# Shaping a nanobody to fit a DUF2642 protein

A tryptophan near the end of the chain offers the broadest side chain in this site on a DUF2642 domain-containing protein from Lactobacillaceae. It sits in a helix, beside strands that mix small alanines with leucines and polar amides. The binder is a nanobody, and all its structures and binding effects here come from computation, with none measured at the bench.

Target sequence: MDMEQLKPIEASILQAYELNCVVQLTLSDGRQPSGLIAAVNDHQLLLNQQAGVVNQVALDDVTAIDFLAQSWWQR

Starting nanobody: QVQLQESGGGLVQAGGSLRLSCKASGISPSSLTVTWYRQAPGKERELVALITVRGFINTVDSVKGRFTISRDNVQNTVYLEMNNLKPEDTAVYYCNAISVVEFEPYWGQGTQVTVSS

Co-folded model of the target and the binder:
């Protein structure tokens, strides 16, 4: 993914992936899954969630991203 | 063909130790984010620890200081070392792998850990 051409939200997704940050995503349908971005390509990401669900999320569906403190592992 | 095989489970007394192994075949574990999950009877599956492709480690607070995740690329294996085991650690332990190359998740079949008082 070329940082020079990225929308701000895509740059934040890449930063979370590169730094291995746990995130909460806000999706276009209103869902807010949380987890680790385990893989990302030009079109989608794989979100590894606490319950063992791996969600495939289109980048275009991500409307917001929040970087979580390490404390989400306490939940 | 990618496969994950867990091993190392068993029966142990409280305070004891076990080392679980998740052996990958068909793919190098250096291209995998590997997560250990566990599921106790009547409970939802929960994340225990993970190790990313870059070697970053996350461990849940309930096992922090007692469980250690590591990767051995020569043996193609990810380990979960479990020390000071407690009866509440009793569960089936599963490894999950997400390949950044294949862009796919894989699951093992699980290994039983039983901790008696």
């Amino acid at each position: 993914m070329d940082m020079e051409q990225l929308k701000p939200i895509e740059a934040s997704i890449l930063q979370a992936y590169e730094l291995n940050c746990v995130v909460q995503l806000t999706l276009s349908d209103g869902r807010q899954p949380s987890g680790l971005i385990a893989a990302v390509n030009d079109h989608q990401l794989l979100l590894n969630q606490q319950a063992g669900v791996v969600n495939q999320v289109a980048l275009d569906d991500v409307t917001a991203i929040d970087f979580l403190a390490q404390s989400w592992w306490q939940r | 063909q990618v496969q994950l095989q867990e091993s190392g489970g068993g029966l142990v007394q409280a305070g004891g130790s076990l080392r679980l192994s998740c052996k990958a075949s068909g793919i190098s574990p250096s291209s995998l984010t590997v997560t250990w999950y566990r599921q106790a009877p009547g409970k939802e599956r929960e994340l225990v620890a993970l190790i990313t492709v870059r070697g970053f480690i996350n461990t849940v607070d309930s096992v922090k200081g007692r469980f250690t995740i590591s990767r051995d690329n020569v043996q193609n294996t990810v380990y979960l070392e479990m020390n000071n085991l407690k009866p509440e650690d009793t569960a089936v332990y599963y490894c999950n792998a997400i390949s950044v190359v294949e862009f796919e998740p894989y699951w093992g079949q699980g290994t039983q850990v039983t901790v008696s008082s």

Residues are numbered sequentially along each chain, with no antibody numbering scheme. At the start, the nanobody's CDR1 loop touches target Asn48, CDR2 stretches from target Glu18 to that tryptophan, Trp73, and CDR3 lies across the strands. Every substitution is in the nanobody, and each variant is compared with the parent sequence, the best design up to that point.

1. What comes of changing Leu50 to Ile in CDR2 and Ile98 to Thr in CDR3? The pair is predicted to be neutral, so the parent sequence stays. Ile50 keeps target Leu36 but lets go of Trp73, while the smaller Thr98 keeps target Ala38 and loses Asn48 and Val54. New contacts, including a hydrogen bond from nanobody Thr33 to the target Ala38 backbone, may offset these losses.

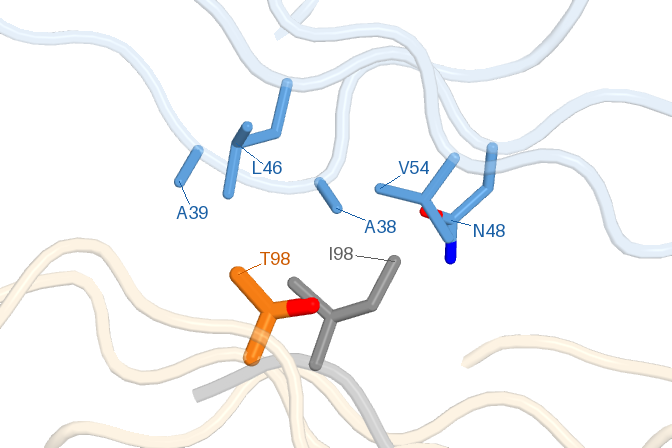
Ile98 to Thr near target Ala38, Asn48 and Val54, with the old side chain in gray, the new one in orange and target residues in blue. Each close-up shows one of several predicted models, with close polar atoms joined by dashes; only those that persist from model to model count as bonds in the text.

2. How does the nanobody take Thr52 to Asp in CDR2 with Phe103 to Tyr in CDR3? It is predicted to bind worse, and both are dropped. Thr52 only grazes target Asn20 and Leu36, whereas Phe103 nestles against target Ala39, Val40, Asn41, Gln44, Leu45 and Leu46. The added charge or the added hydroxyl could be awkward to accommodate, but the variant cannot be placed reliably enough to tell.

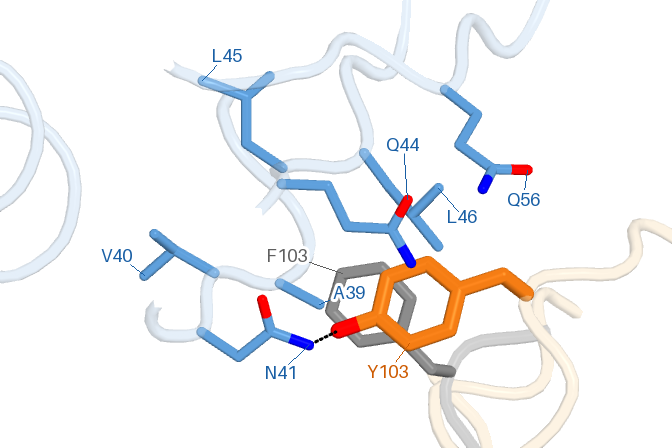
Phe103 to Tyr, shown with target Ala39, Val40, Asn41, Gln44, Leu45 and Leu46.

3. What about Phe103 to Leu alone? This is computed to be unfavorable, and Phe stays. Leucine is still hydrophobic but lacks the flat ring that spans the target strands from Ala39 to Leu46. With no dependable model of this complex, poorer coverage is only a possible explanation.

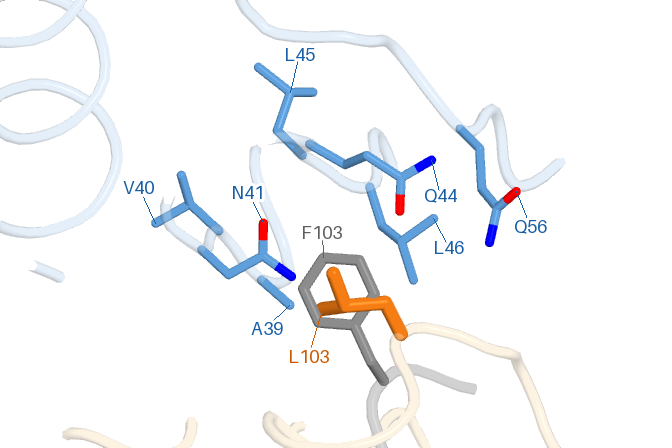
Phe103 to Leu beside target Ala39, Gln44 and Leu46.

4. What follows from Asn58 to Gln in CDR2 and Pro105 to Asn in CDR3? The variant is expected to be a stronger binder and becomes the parent sequence. Gln58 still rests against target Trp73, though without the hydrogen bond Asn58 makes, and Asn105 touches target Val54 just as proline does. These contacts do not explain the gain, and neither substitution can claim it alone.

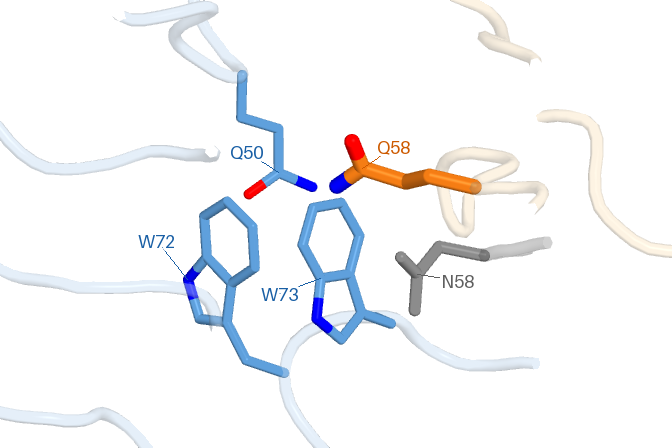
Asn58 to Gln with target Gln50, Trp72 and Trp73.

5. Does Val100 to Thr in CDR3 make a difference? It is predicted to be neutral and is not kept. Threonine has nearly the shape of valine and leans on target Ala39 in the same way, which suggests that this spot tolerates a hydroxyl. A new backbone hydrogen bond between nanobody Ser62 and target Arg75 brings no computed advantage.

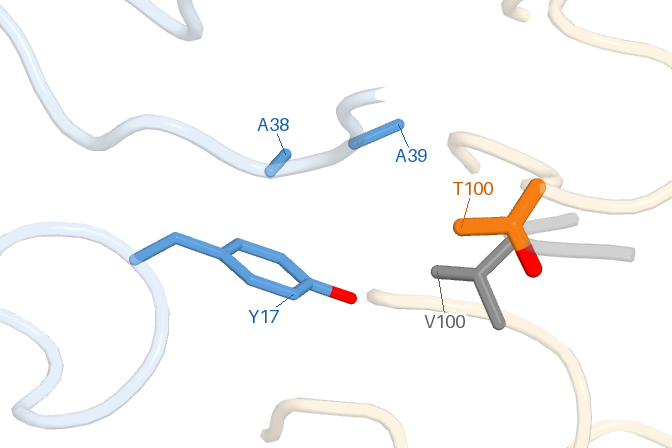
Val100 to Thr near target Ala38 and Ala39.

6. How does Phe103 to Ile fare? The variant is predicted to bind about as well as the parent sequence, which stays in place. Isoleucine retains all of the ring's target partners except Leu45, so an aromatic side chain seems dispensable here. Why it fares differently from leucine is unclear, though the two are tried in different parent sequences.

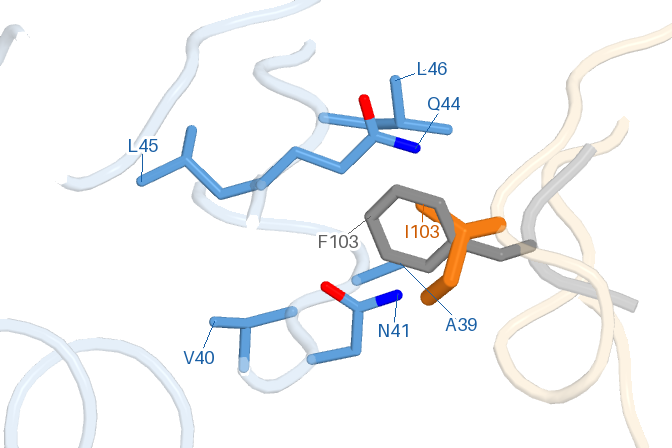
Phe103 to Ile among target Ala39, Val40, Asn41, Gln44, Leu45 and Leu46.

7. What is the effect of Thr33 to Glu in CDR1? It is predicted to be strongly beneficial, and this variant becomes the parent sequence. Threonine hardly reaches target Ala38 and Asn48, while the longer glutamate lies against the first and hydrogen bonds to the second. Its carboxylate is a natural acceptor for the asparagine's amide, and it probably anchors the loop. Elsewhere, nanobody Thr35 gives up its own bond to Asn48, Tyr37 bonds to the target Ala51 backbone, and Arg54 engages target Tyr17.

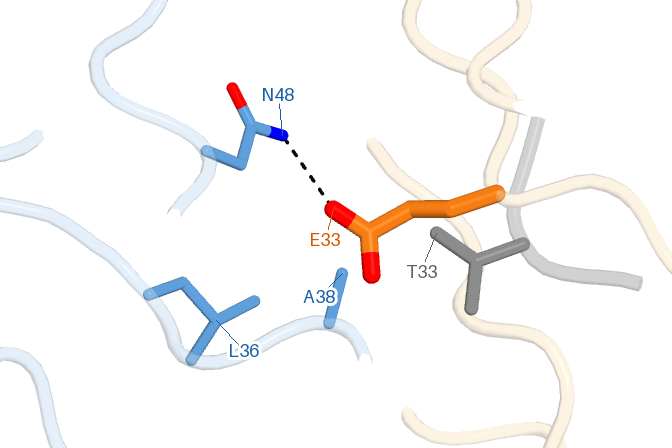
Thr33 to Glu with target Leu36, Ala38 and Asn48.

8. Where do Thr35 to Pro in CDR1 and Asn105 to Tyr in CDR3 lead? Together they are computed to be highly unfavorable and are discarded. In the current parent sequence, Asn105 hydrogen bonds to the backbone of target Gly52 and touches Val54, but the bulkier tyrosine keeps only Val54. Position 35 merely brushes target Asn48 before and after, although proline removes a backbone NH and could strain the nanobody's fold. Either change might be responsible.

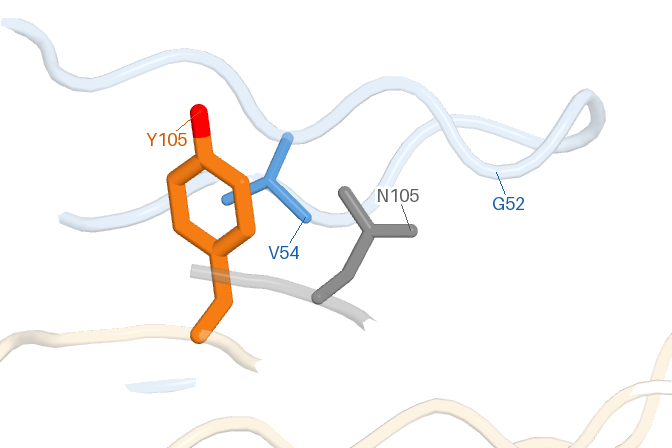
Asn105 to Tyr beside target Gly52 and Val54.

9. What happens with Glu33 to Asn and Gln58 to Asn? The variant is expected to be a much weaker binder, so the parent sequence stands. Asn33 bonds to the backbone of target Ala38 but loses the link to Asn48, and Asn58 only skims target Trp73 and Gln70. Both side chains are one carbon shorter than those they replace, which suggests that reach matters at one or both positions.

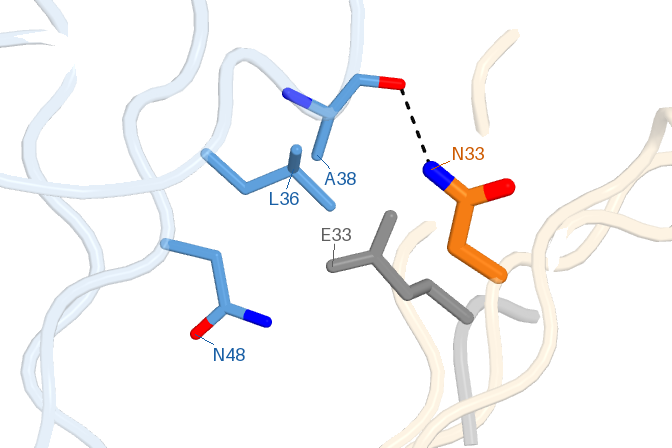
Glu33 to Asn near target Leu36, Ala38 and Asn48.

10. How does CDR2 respond to Leu50 to Val and Phe56 to His? This variant is predicted to bind far worse and is set aside. Leucine bridges target Leu36 and Trp73, whereas the shorter valine loses the tryptophan and scarcely meets Leu36. His56 keeps the phenylalanine's contact with target Asn20, but nearby nanobody Arg54 loses hydrogen bonds to target Tyr17 and Asn20. Looser hydrophobic packing and a disturbed polar network may both contribute.

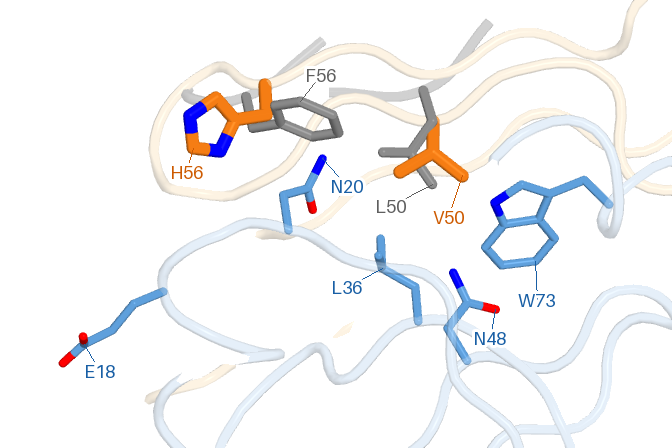
Leu50 to Val and Phe56 to His with target Asn20, Leu36 and Trp73.

11. What do Phe103 to Thr and Asn105 to Ser do together? Their combined effect is predicted to be neutral, and neither is carried forward. Phe103 now lies against target Gln44, Leu46 and Gln56, and threonine trades the Gln44 contact for a hydrogen bond to Gln56. Ser105 loses target Val54 but preserves the bond to the Gly52 backbone, so a small polar residue appears able to do that job.

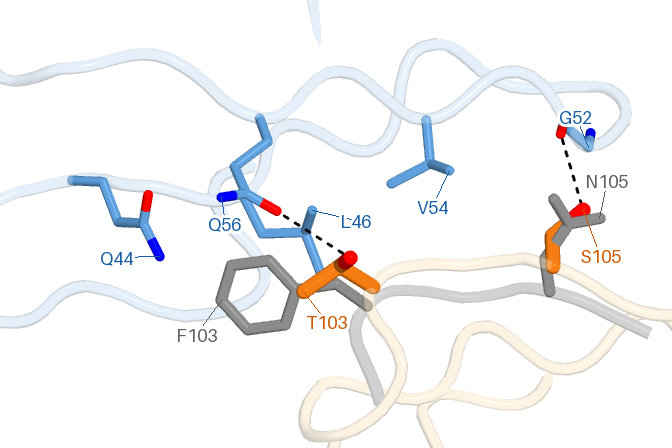
Phe103 to Thr and Asn105 to Ser with target Gln44, Leu46, Gly52, Val54 and Gln56.

12. What is the result of Val100 to Ile with Glu104 to Lys in CDR3? The pair is computed to be favorable and joins the parent sequence. Ile100 covers target Ala38 and Ala39, as valine now does, and its extra carbon may fill the space over these small residues more snugly. Position 104 has no lasting target contact either way, though reversing its charge could suit a target with more acidic than basic residues. The two effects cannot be separated.

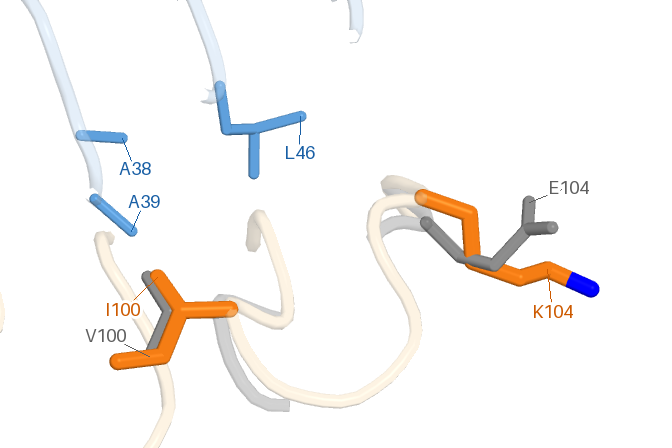
Val100 to Ile and Glu104 to Lys, shown with target Ala38, Ala39 and Leu46.

13. How do Arg54 to Thr in CDR2 and Asn105 to Asp in CDR3 play out? They are predicted to be strongly deleterious and are not adopted. Arg54 forms a salt bridge with target Glu18, rests on Tyr17, and hydrogen bonds to Asn20 and to both the side chain and backbone of Tyr17. Threonine keeps none of this. Asp105 still touches target Val54 but loses the Gly52 backbone bond, plausibly because its carboxylate cannot donate a hydrogen.

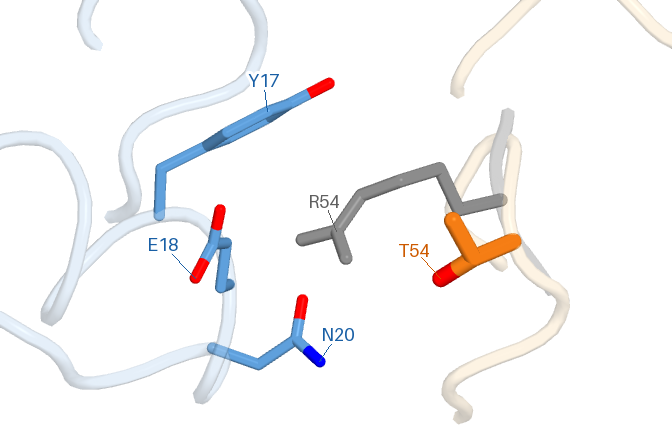
Arg54 to Thr near target Tyr17, Glu18 and Asn20.

14. What does Phe103 to Thr do by itself? The variant is expected to be a weaker binder, and Phe remains. Threonine again gains a hydrogen bond to target Gln56 and gives up Gln44, while across the interface nanobody Leu50 and Gln58 both slip off target Trp73. The earlier neutral result may therefore depend on Ser105 or on the parent sequence used then.

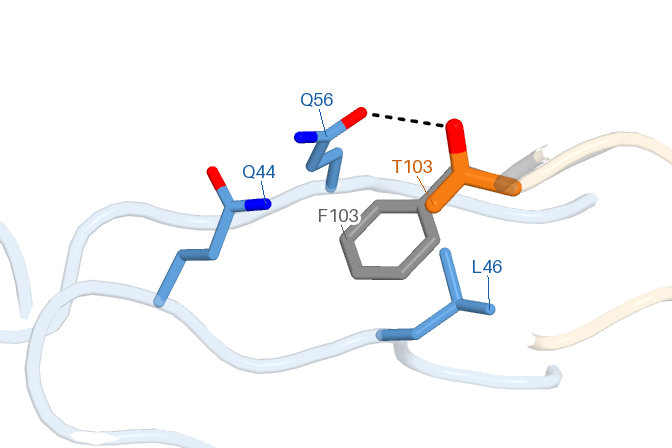
Phe103 to Thr beside target Gln44, Leu46 and Gln56.

15. What comes of Leu50 to Ile with Ile100 to Phe? Binding is predicted to be much worse, leaving the parent sequence unchanged. Ile50 loses target Trp73 and only grazes Leu36, while Phe100 loses target Ala38 and hardly touches Ala39. The ring may be too bulky to settle over the alanines. Since Ile50 also appears in a neutral variant, it cannot be assigned the whole loss.

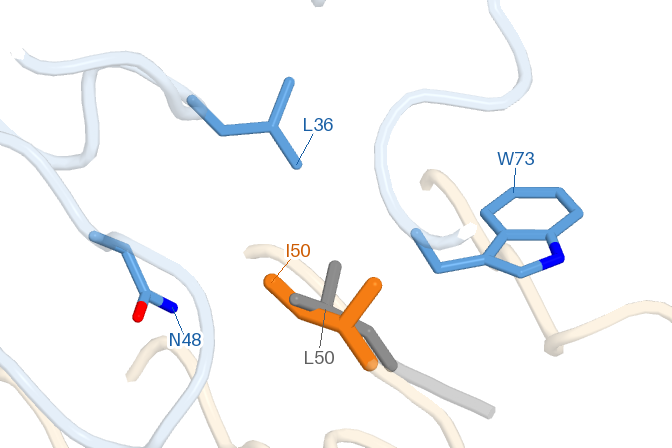
Leu50 to Ile with target Leu36, Asn48 and Trp73.

16. What happens on changing Arg54 to Gly alone? This is computed to be highly unfavorable, and arginine is retained. With no side chain, glycine gives up the salt bridge to target Glu18 and every contact with Tyr17 and Asn20. Glycine may also loosen the loop, but the simplest inference is that this patch needs arginine's length, charge and hydrogen bond donors.

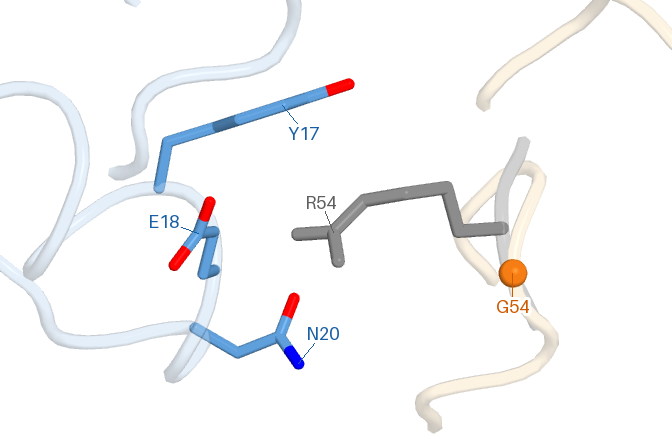
Arg54 to Gly near target Tyr17, Glu18 and Asn20.

17. How do Phe56 to Leu in CDR2 and Ile98 to Leu in CDR3 fare? The variant is predicted to bind far worse and is dropped. Locally little seems lost, since Leu56 still meets target Asn20 and Leu98 adds target Leu46 to its partners Asn48 and Val54. However, nanobody Arg54 loses its bond to target Asn20, and Gln58 loses both its packing and the hydrogen bond it makes to target Trp73 in this parent sequence. The altered shapes may shift CDR2 out of position.

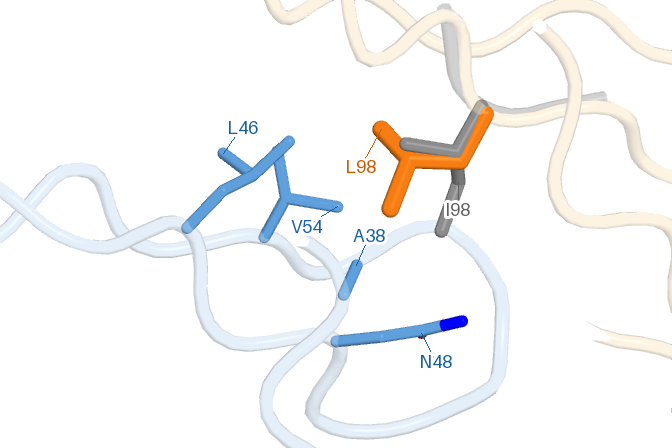
Ile98 to Leu among target Ala38, Leu46, Asn48 and Val54.

The best design overall is variant 12, which carries Thr33 to Glu, Asn58 to Gln, Val100 to Ile, Glu104 to Lys and Pro105 to Asn. It is predicted to bind far better than the starting nanobody, and its interface is modelled with confidence.

Final nanobody: QVQLQESGGGLVQAGGSLRLSCKASGISPSSLEVTWYRQAPGKERELVALITVRGFIQTVDSVKGRFTISRDNVQNTVYLEMNNLKPEDTAVYYCNAISIVEFKNYWGQGTQVTVSS

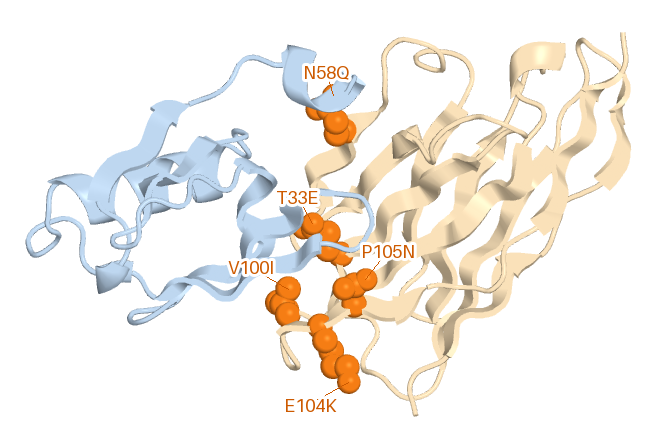
The whole final complex, with the target in pale blue, the nanobody in pale orange and the side chains that differ from the start as orange spheres.

So what does this target want from a binder? Most clearly, the predictions favor two long, charged side chains: Glu33 reaching target Asn48, and Arg54 tying together target Tyr17, Glu18 and Asn20. Each is supported by a single substitution. Paired substitutions give softer support to Leu50 and Gln58 against target Trp73, Phe56 beside target Asn20, and a small hydrogen bond donor such as Asn105 at the target Gly52 backbone.

Over the target's strands, the predictions favor fitted hydrophobic side chains: Ile98 on Val54, Ile100 on the two alanines, and Phe103 on Leu46, where isoleucine is also tolerated in an earlier parent sequence. Lys104 accompanies a predicted gain without a steady contact of its own. The changes to avoid are shortening nanobody positions 33 and 54 or putting Leu or a lone Thr at 103, and, less certainly, Pro at 35, Val at 50, a ring at 100, and Tyr or Asp at 105.